# Editing a nanobody against the helical face of a core-binding domain

A binder for this site has to cover a helical surface on which acidic, basic and amide side chains lie among small hydrophobic patches. Covering polar groups strips away their water, a cost that the interface must repay. The target is a core-binding (CB) domain-containing protein from the Bacillus cereus group, possibly a single domain of it, and the binder is a 122-residue nanobody. All structures and outcomes here are computed predictions, and no binding has been measured.

Target sequence: MALLRFMIKDYLEDKELSGLAPRTIQSYGDTLNEFSRWLVAEKEIINIEDITPPVIKSYLLYCSKERGNTVVTRNDKLQHLKTFFRYLEDEDIIGIRSNPTHKLKPAKTDKIIKVYSDEQIK

Starting nanobody: QVQLQESGGGLVQAGDSLRLSCTTSGSTFSELSFGWFRQAPGEEREFGASISTLGLTYYADSVKGRFTISRDNAKNTVYLQMNSLKAEDTAVYYCAAGELYAGWSPEWYDYWGQGTQVTVSS

Modelled complex:
């Protein structure tokens, strides 16, 4: 059982230590902080293992409908989540098959966004 | 659970310096990030400075080069050294603490002090 907010802190500190630009860290953190607070308030979710693809889709819908986010902004938030869950995979906190972002795709825009977070397993 | 108490505010002349202190309760100080925010009458709370658990510091453009945030883990205290004060620095200054990154918006912080008044006369 891994607490989401503790893992977010570790992730952001890891990026700080690796020298990622402060503006970028703040951007990632804004998404992850909003996401974690929304999860607690709306779903009573505090643990990583309880985050499922439908939960993430509900969050993205919240971003569009309640926060008024554009498609570009909502797609950026999805990418921030994919990067965070990839970090959790790389740190062996979750298994490859337990990454809830693998098959989530950006909404269509004029800009093409590749979705390679999931591997086709045959 | 985490309690914050600001001190050091007061009335000063433009060009003066002032040091604010924020003392925290408990043994969790080293696990917290801190921010100083300020609010002038009729305005929204504005980011001033923040310091991460790792001691990295961030500043709003309006105070960069004049203000210095620091922390003393041994004394459970965060400081804001304010130099070259201007009338526009007049505000209530709030200390804030959170368990995540030292973010630039109030939404990063779970705990807030009562505030201390800083008034800069010309």
């Amino acid at each position: 059982m891994a607490l989401l907010r503790f893992m977010i802190k570790d992730y952001l500190e890891d990026k700080e230590l690796s020298g990622l630009a402060p503006r970028t860290i703040q951007s990632y953190g804004d998404t992850l902080n909003e996401f974690s607070r929304w999860l607690v308030a709306e779903k009573e979710i505090i643990n990583i293992e309880d985050i499922t693809p439908p939960v993430i889709k509900s969050y993205l819908l919240y971003c569009s409908k309640e926060r008024g986010n554009t498609v570009v902004t909502r797609n950026d938030k999805l990418q921030h989540l994919k990067t965070f869950f990839r970090y959790l995979e790389d740190e062996d906190i979750i298994g490859i098959r337990s990454n809830p972002t693998h098959k989530l795709k950006p909404a269509k825009t004029d800009k093409i966004i590749k979705v390679y977070s999931d591997e086709q397993i045959k | 659970q985490v309690q914050l108490q600001e001190s050091g505010g007061g009335l000063v002349q433009a060009g003066d310096s002032l040091r604010l202190s924020c003392t925290t309760s408990g043994s969790t100080f080293s696990e917290l990030s801190f921010g100083w925010f300020r609010q002038a009458p009729g305005e929204e709370r504005e980011f001033g400075a923040s310091i991460s658990t790792l001691g990295l510091t961030y500043y709003a453009d309006s105070v960069k080069g004049r203000f210095t945030i620091s922390r003393d883990n041994a004394k459970n205290t965060v400081y804001l050294q304010m130099n070259s004060l201007k009338a526009e620095d007049t505000a209530v200054y709030y200390c804030a603490a959170g368990e995540l990154y030292a973010g630039w918006s109030p939404e990063w912080y779970d705990y807030w002090g009562q505030g201390t008044q800083v008034t800069v006369s010309s």

Numbering is sequential along each chain and follows no antibody scheme. Each round edits the parent, meaning the best design so far.

## CDR2 and CDR3 across the helices

Round 1 makes L54→K/Y101→V. Binder L54 in CDR2 rests on target E13 and L17, while Y101 in CDR3 lies against target L12, E16 and I25 and hydrogen-bonds to E16. The prediction is that the pair reduces binding. The variant has no reliable placement on the target. Losing the tyrosine's ring and hydroxyl is a plausible cause, but the lysine may contribute.

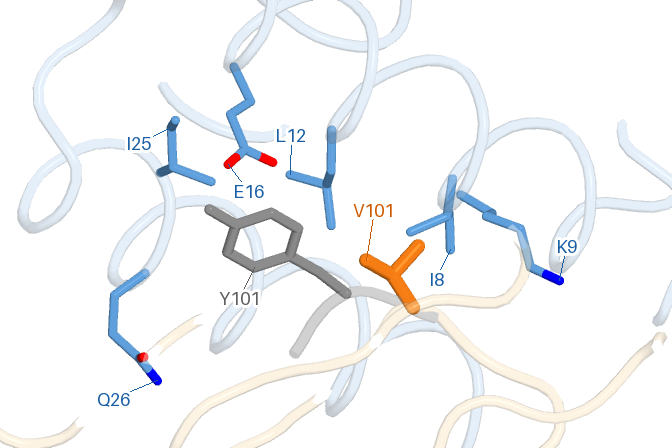
Y101→V near target L12, E16 and I25, with the old side chain gray, the new one orange and target residues blue. Dashes in these pictures mark polar contacts in a single prediction; the text goes by what most predictions agree on, which may be fewer bonds.

Round 2 makes L100→Q/G103→L in CDR3, where L100 contacts target R5, I8, K9 and N33, and G103 grazes target Q26. Predicted recognition is about equal to that of the parent, which is retained. Q100 keeps the N33 contact and hydrogen-bonds to target R37, and L103 meets target I25 and Q26. These gains may be offset by losses, including the bond from binder Y58 to target E16.

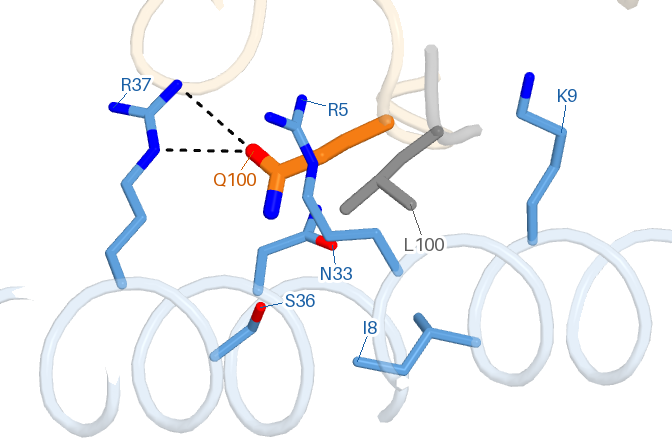
L100→Q with target R5, I8, K9, N33 and R37.

Round 3 makes Y109→W at a CDR3 position that only brushes target R37. Under this edit, modelled binding is worse. No dependable pose emerges, and the tyrosine's marginal contact does not explain the loss.

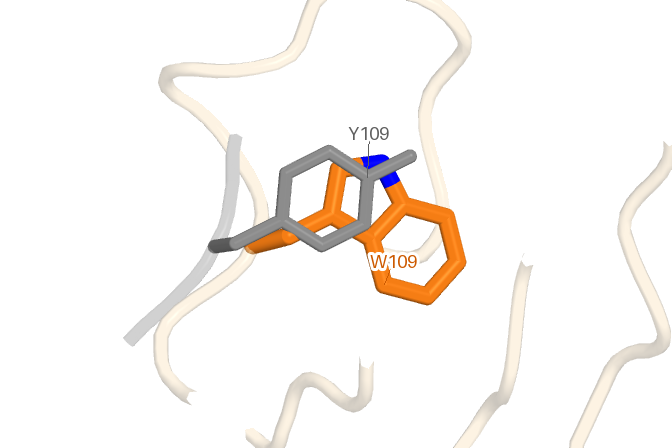
Y109→W, with no target residue near enough to be drawn.

Round 4 makes Y58→F/G103→T. Binder Y58 in CDR2 hydrogen-bonds to target E16 and rests on P22, while G103 lies just within reach of target Q26. Once both edits are in the sequence, predicted affinity is higher, and the variant becomes the parent. The pose shifts: F58 stays on P22, T103 skims target D30 and N33, and binder L56 gains a backbone hydrogen bond to E16 and contact with P22. Binder L100 leaves target I8, K9 and N33. Better seating of CDR2 may explain the gain, though neither edit can be credited alone.

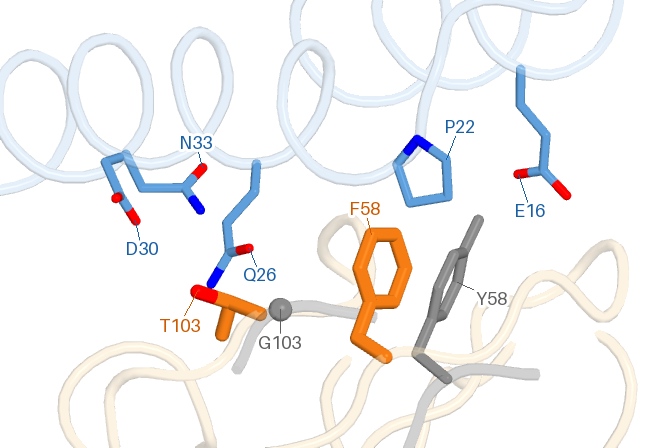
Y58→F/G103→T with target E16, P22, Q26, D30 and N33.

Round 5 makes S52→R/W108→R. Binder S52 in CDR2 hydrogen-bonds to target E16, and W108 in CDR3 lies against target N33, S36 and R37. The pair is predicted to make the nanobody bind far worse. No trustworthy complex results. Arginine may be too long for the serine's place, or may be repelled by R37 at position 108.

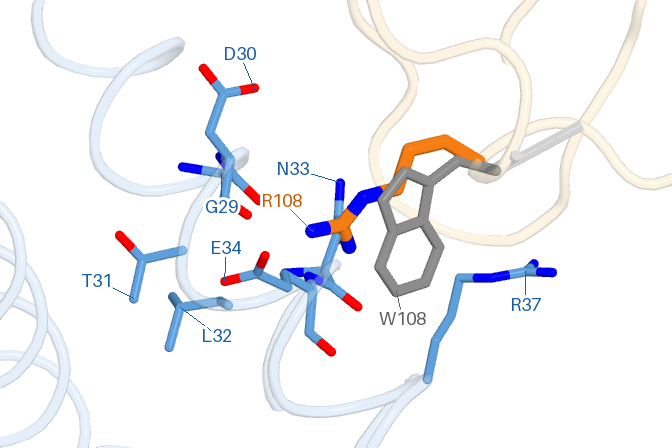
W108→R laid onto the parent's pose, near target D30, N33, E34 and R37.

## CDR2 beside target E16 and P22

Round 6 makes L56→Y. The leucine touches target E16 and P22, and its backbone hydrogen-bonds to E16. Computed binding strength stays about the same, so the parent stands. Y56 contacts target E16 and L17, without the backbone bond or the P22 contact. New interactions elsewhere, including a backbone bond from binder Y101 to target N33, may compensate.

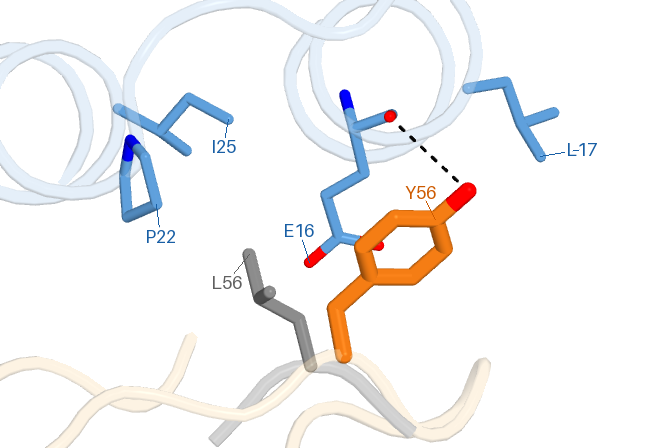
L56→Y with target E16, L17, P22 and I25.

Round 7 makes L56→R, replacing the same leucine over target E16 and P22. The predicted effect is reduced binding. The variant cannot be placed with confidence, so the cause is uncertain, but a nearby glutamate seems insufficient to make a long, charged side chain fit here.

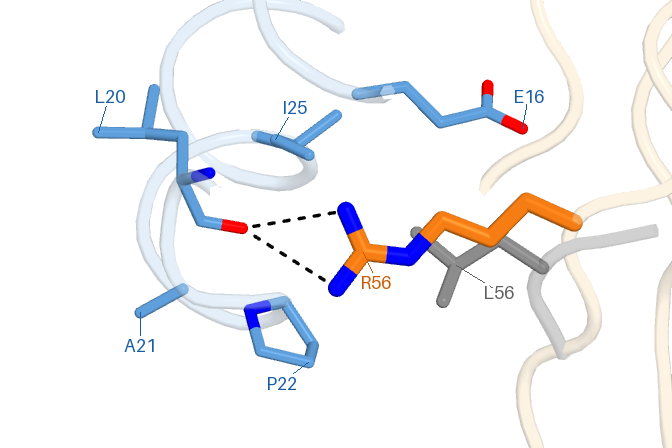
L56→R with target E16, L20, A21, P22 and I25.

## CDR3 over the middle of the site

Round 8 makes Y101→R/W104→I. In the parent, Y101 contacts target L12, E13 and I25 and hydrogen-bonds to E16, while W104 leans on target Q26. Predicted recognition is far poorer than in the parent. There is no reliable pose to inspect. Placing a charge against L12 and I25 could be costly, although the two edits are not separated.

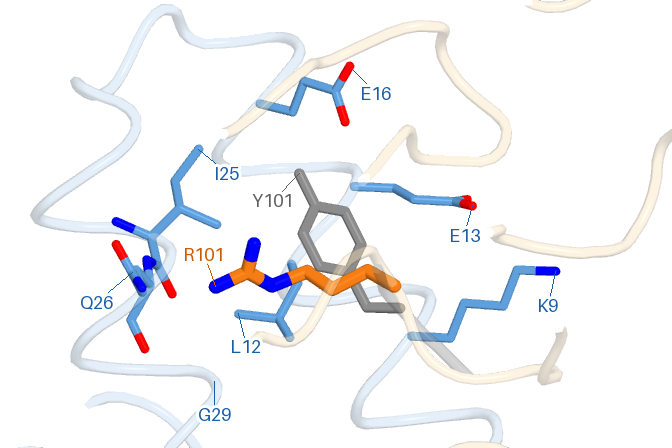
Y101→R laid onto the parent's pose, near target L12, E13, E16 and I25.

Round 9 makes W104→R, replacing the tryptophan that rests on target Q26. Under this edit, predicted binding is better, and R104 is carried forward. The arginine still lies against Q26, now hydrogen-bonds to it, and forms a salt bridge with target D30. Its long stem probably preserves the packing while its charged tip suits this polar patch.

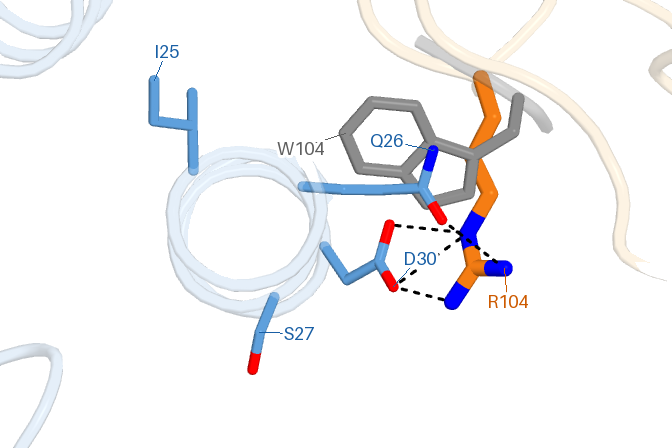
W104→R with target I25, Q26, S27 and D30.

## Side-chain shape at CDR2 position 56

Round 10 makes L56→I. The parent's leucine still contacts target E16 and P22 and bonds to E16 through its backbone. With isoleucine in the sequence, expected affinity is lower. The pose shifts, I56 keeps only its packing against E16, and binder F58 loses contact with target I25. Branching next to the backbone may seat the loop less well.

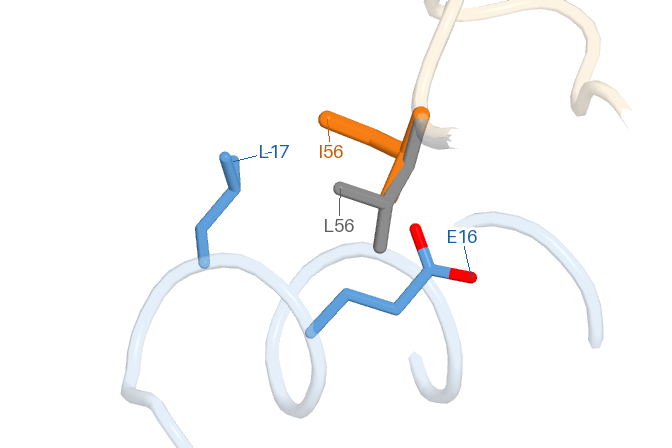
L56→I near target E16 and L17, with the parent laid onto the new pose.

Round 11 makes L56→F at the same contact with target E16 and P22. The edit makes the nanobody bind worse in the model. Again the pose moves, and F56 touches only E16. Tyrosine, tolerated in an earlier parent, also gives up P22 and the backbone bond but reaches target L17, so phenylalanine may lack a compensating contact.

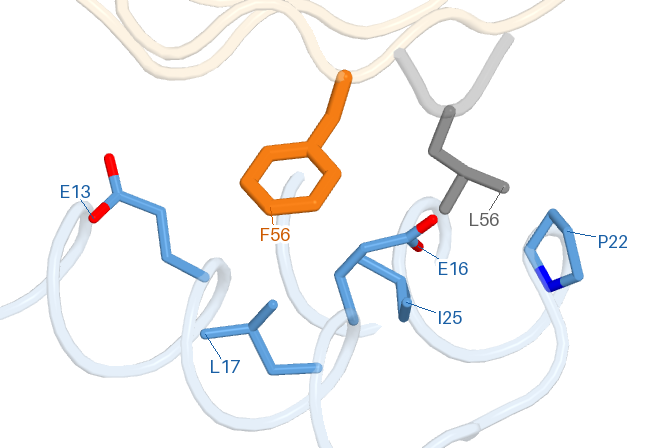
L56→F with target E13, E16, L17, P22 and I25.

## CDR3 and the neighboring CDR1 contact

Round 12 makes W108→D. In this parent the tryptophan touches target R5 and N33 and hydrogen-bonds to N33. Predicted binding strength grows, and the variant becomes the parent. D108 keeps both interactions with N33 and adds a salt bridge to target R37. Complementary charge appears to be worth more here than a large aromatic surface.

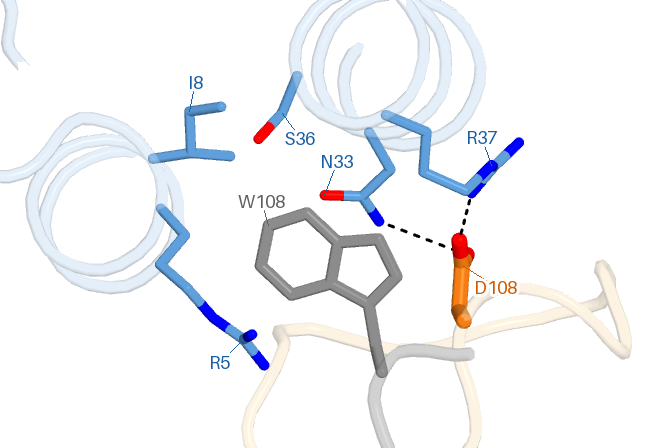
W108→D with target R5, N33, S36 and R37.

Round 13 makes Y101→V alone. The tyrosine lies against target L12, E13 and I25, hydrogen-bonds to E16, and bonds to N33 through its backbone. The prediction is a large reduction in binding. V101 retains only the L12 contact and the backbone bond. Valine is probably too short to span the hydrophobic patch, and it has no hydroxyl to offer E16.

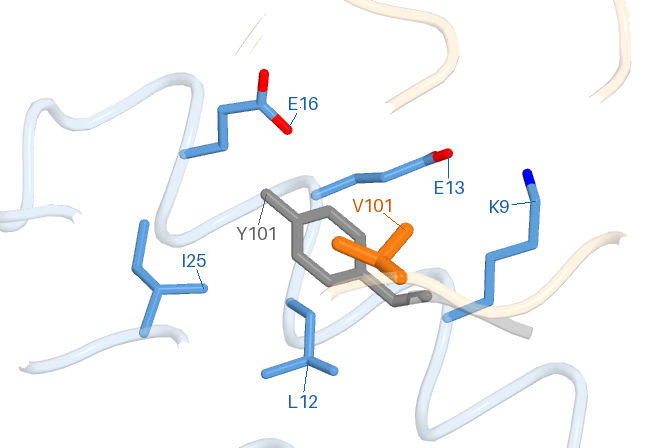
Y101→V with target K9, L12, E13, E16 and I25.

Round 14 makes S105→R/D108→W. Binder S105 has only glancing contact with target D30, while D108 hydrogen-bonds to target N33 and pairs with R37. Modelled recognition is poorer than in the parent. R105 ends up near the like charge of target R67, and W108 touches N33 and R37 without either polar bond. Repulsion, the lost salt bridge or both could be responsible.

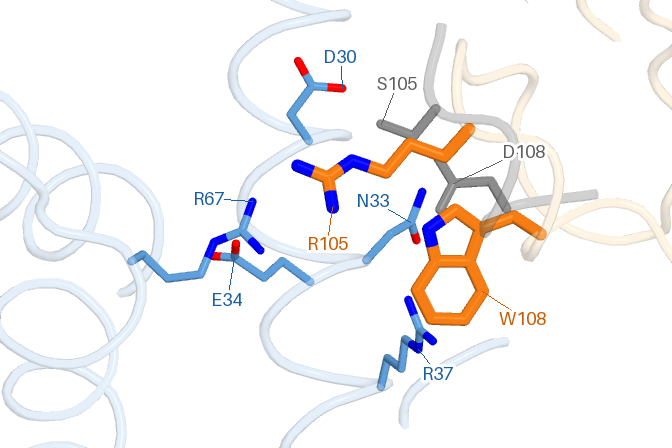
S105→R/D108→W with target D30, N33, R37 and R67.

Round 15 makes R104→Y, replacing the arginine that engages target Q26 and D30. Under this edit, predicted binding is worse. Y104 still lies against Q26 and hydrogen-bonds to it, but cannot form the salt bridge. Together with round 9, this suggests that charge pairing with D30 is what sets arginine above the aromatic residues.

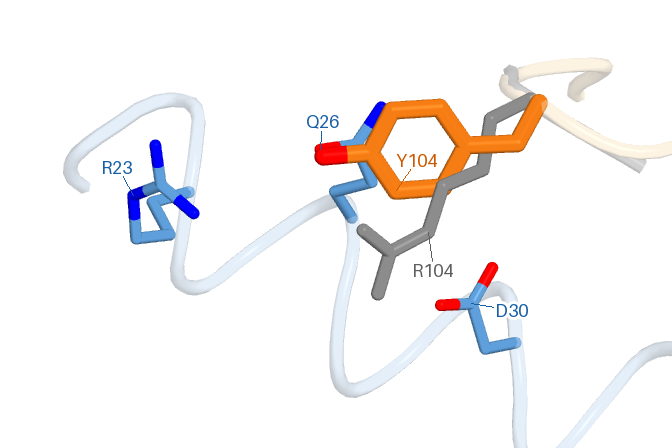
R104→Y with target R23, Q26 and D30.

Round 16 makes E31→D/T103→G. Binder E31 in CDR1 has a backbone hydrogen bond to target K9, and T103 now rests on target Q26. With both edits in place, computed affinity is higher, and both are carried forward. D31 keeps the K9 bond, and G103 grazes target N33. Binder E99 gains a salt bridge to target R5, and L100 settles against target N33 and R37, although the hydrogen bonds from binder L56 and D108 are lost. Glycine may let CDR3 adjust, but its effect cannot be separated from that of D31.

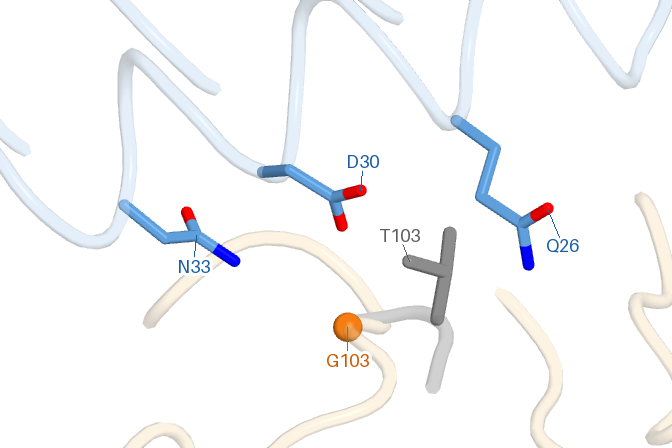
T103→G with target Q26, D30 and N33.

Round 17 makes E99→V/D108→W in CDR3. E99 pairs with target R5 and has a backbone bond to K9, while D108 touches target N33 and pairs with R37. These edits are predicted to make the nanobody bind far worse. V99 merely touches R5, and W108 lies against target N33 and E34. Binder E107 also loses its salt bridge to R37, though binder D110 gains one. Removing acidic partners from both target arginines is the likely cause, with each edit's share unknown.

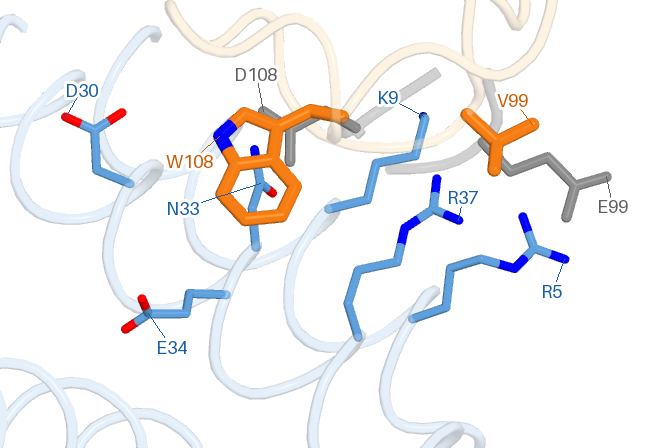
E99→V/D108→W with target R5, K9, N33, E34 and R37.

Round 18 makes L100→W, replacing the leucine against target N33 and R37. Predicted binding strength shrinks. W100 contacts target R5 and S36 instead, and binder E99 loses its backbone bond to target K9. The bulky ring may disturb this stretch of CDR3, where the smaller glutamine is tolerated as part of a pair in round 2.

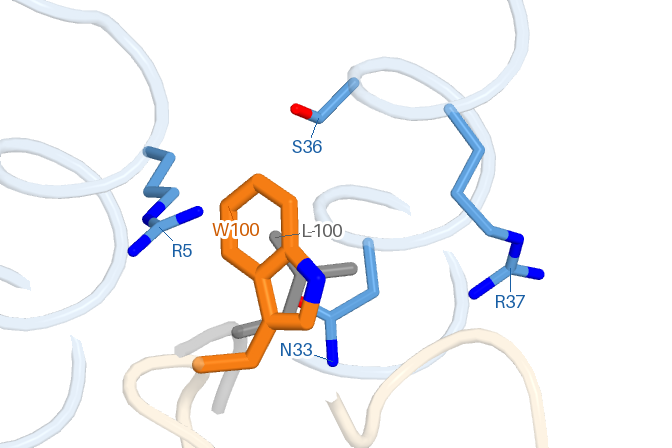
L100→W with target R5, N33, S36 and R37.

## The whole interface

The best design comes from round 16 and carries E31→D/Y58→F/W104→R/W108→D, with position 103 back at its original glycine. It is predicted to bind far better than the starting nanobody, and its interface is modelled with confidence.

Final nanobody: QVQLQESGGGLVQAGDSLRLSCTTSGSTFSDLSFGWFRQAPGEEREFGASISTLGLTFYADSVKGRFTISRDNAKNTVYLQMNSLKAEDTAVYYCAAGELYAGRSPEDYDYWGQGTQVTVSS

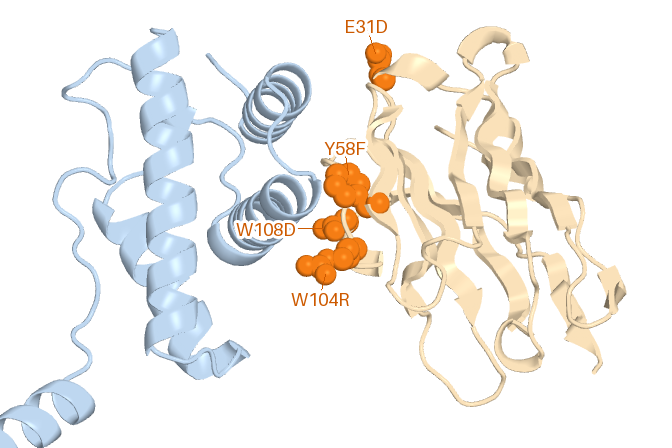
The final complex, with the target pale blue, the binder pale orange and side chains that differ from the start as orange spheres.

The predictions favor a binder with a central tyrosine and matched charges around it. Binder Y101 covers target L12 and I25 and hydrogen-bonds to E16, which also accepts a bond from the small binder residue S52. Position 104 favors arginine for target D30, and position 108 favors aspartate for target R37. Binder E107 and E99 add acidic partners for target R37 and R5, respectively. In CDR2, hydrophobic L54, L56 and F58 cover the surface around target L17 and P22, and of the replacements for L56 only tyrosine holds level. The preferences at positions 31, 58 and 103 are less certain because they come from paired edits.

The predictions disfavor shortening Y101 to valine, removing the charged partners of target D30 and R37, placing tryptophan at 100 or 109, and using isoleucine, phenylalanine or arginine at 56. Positive charges at 52, 54, 101, 105 and 108 also appear best avoided, though each is tested only alongside another edit.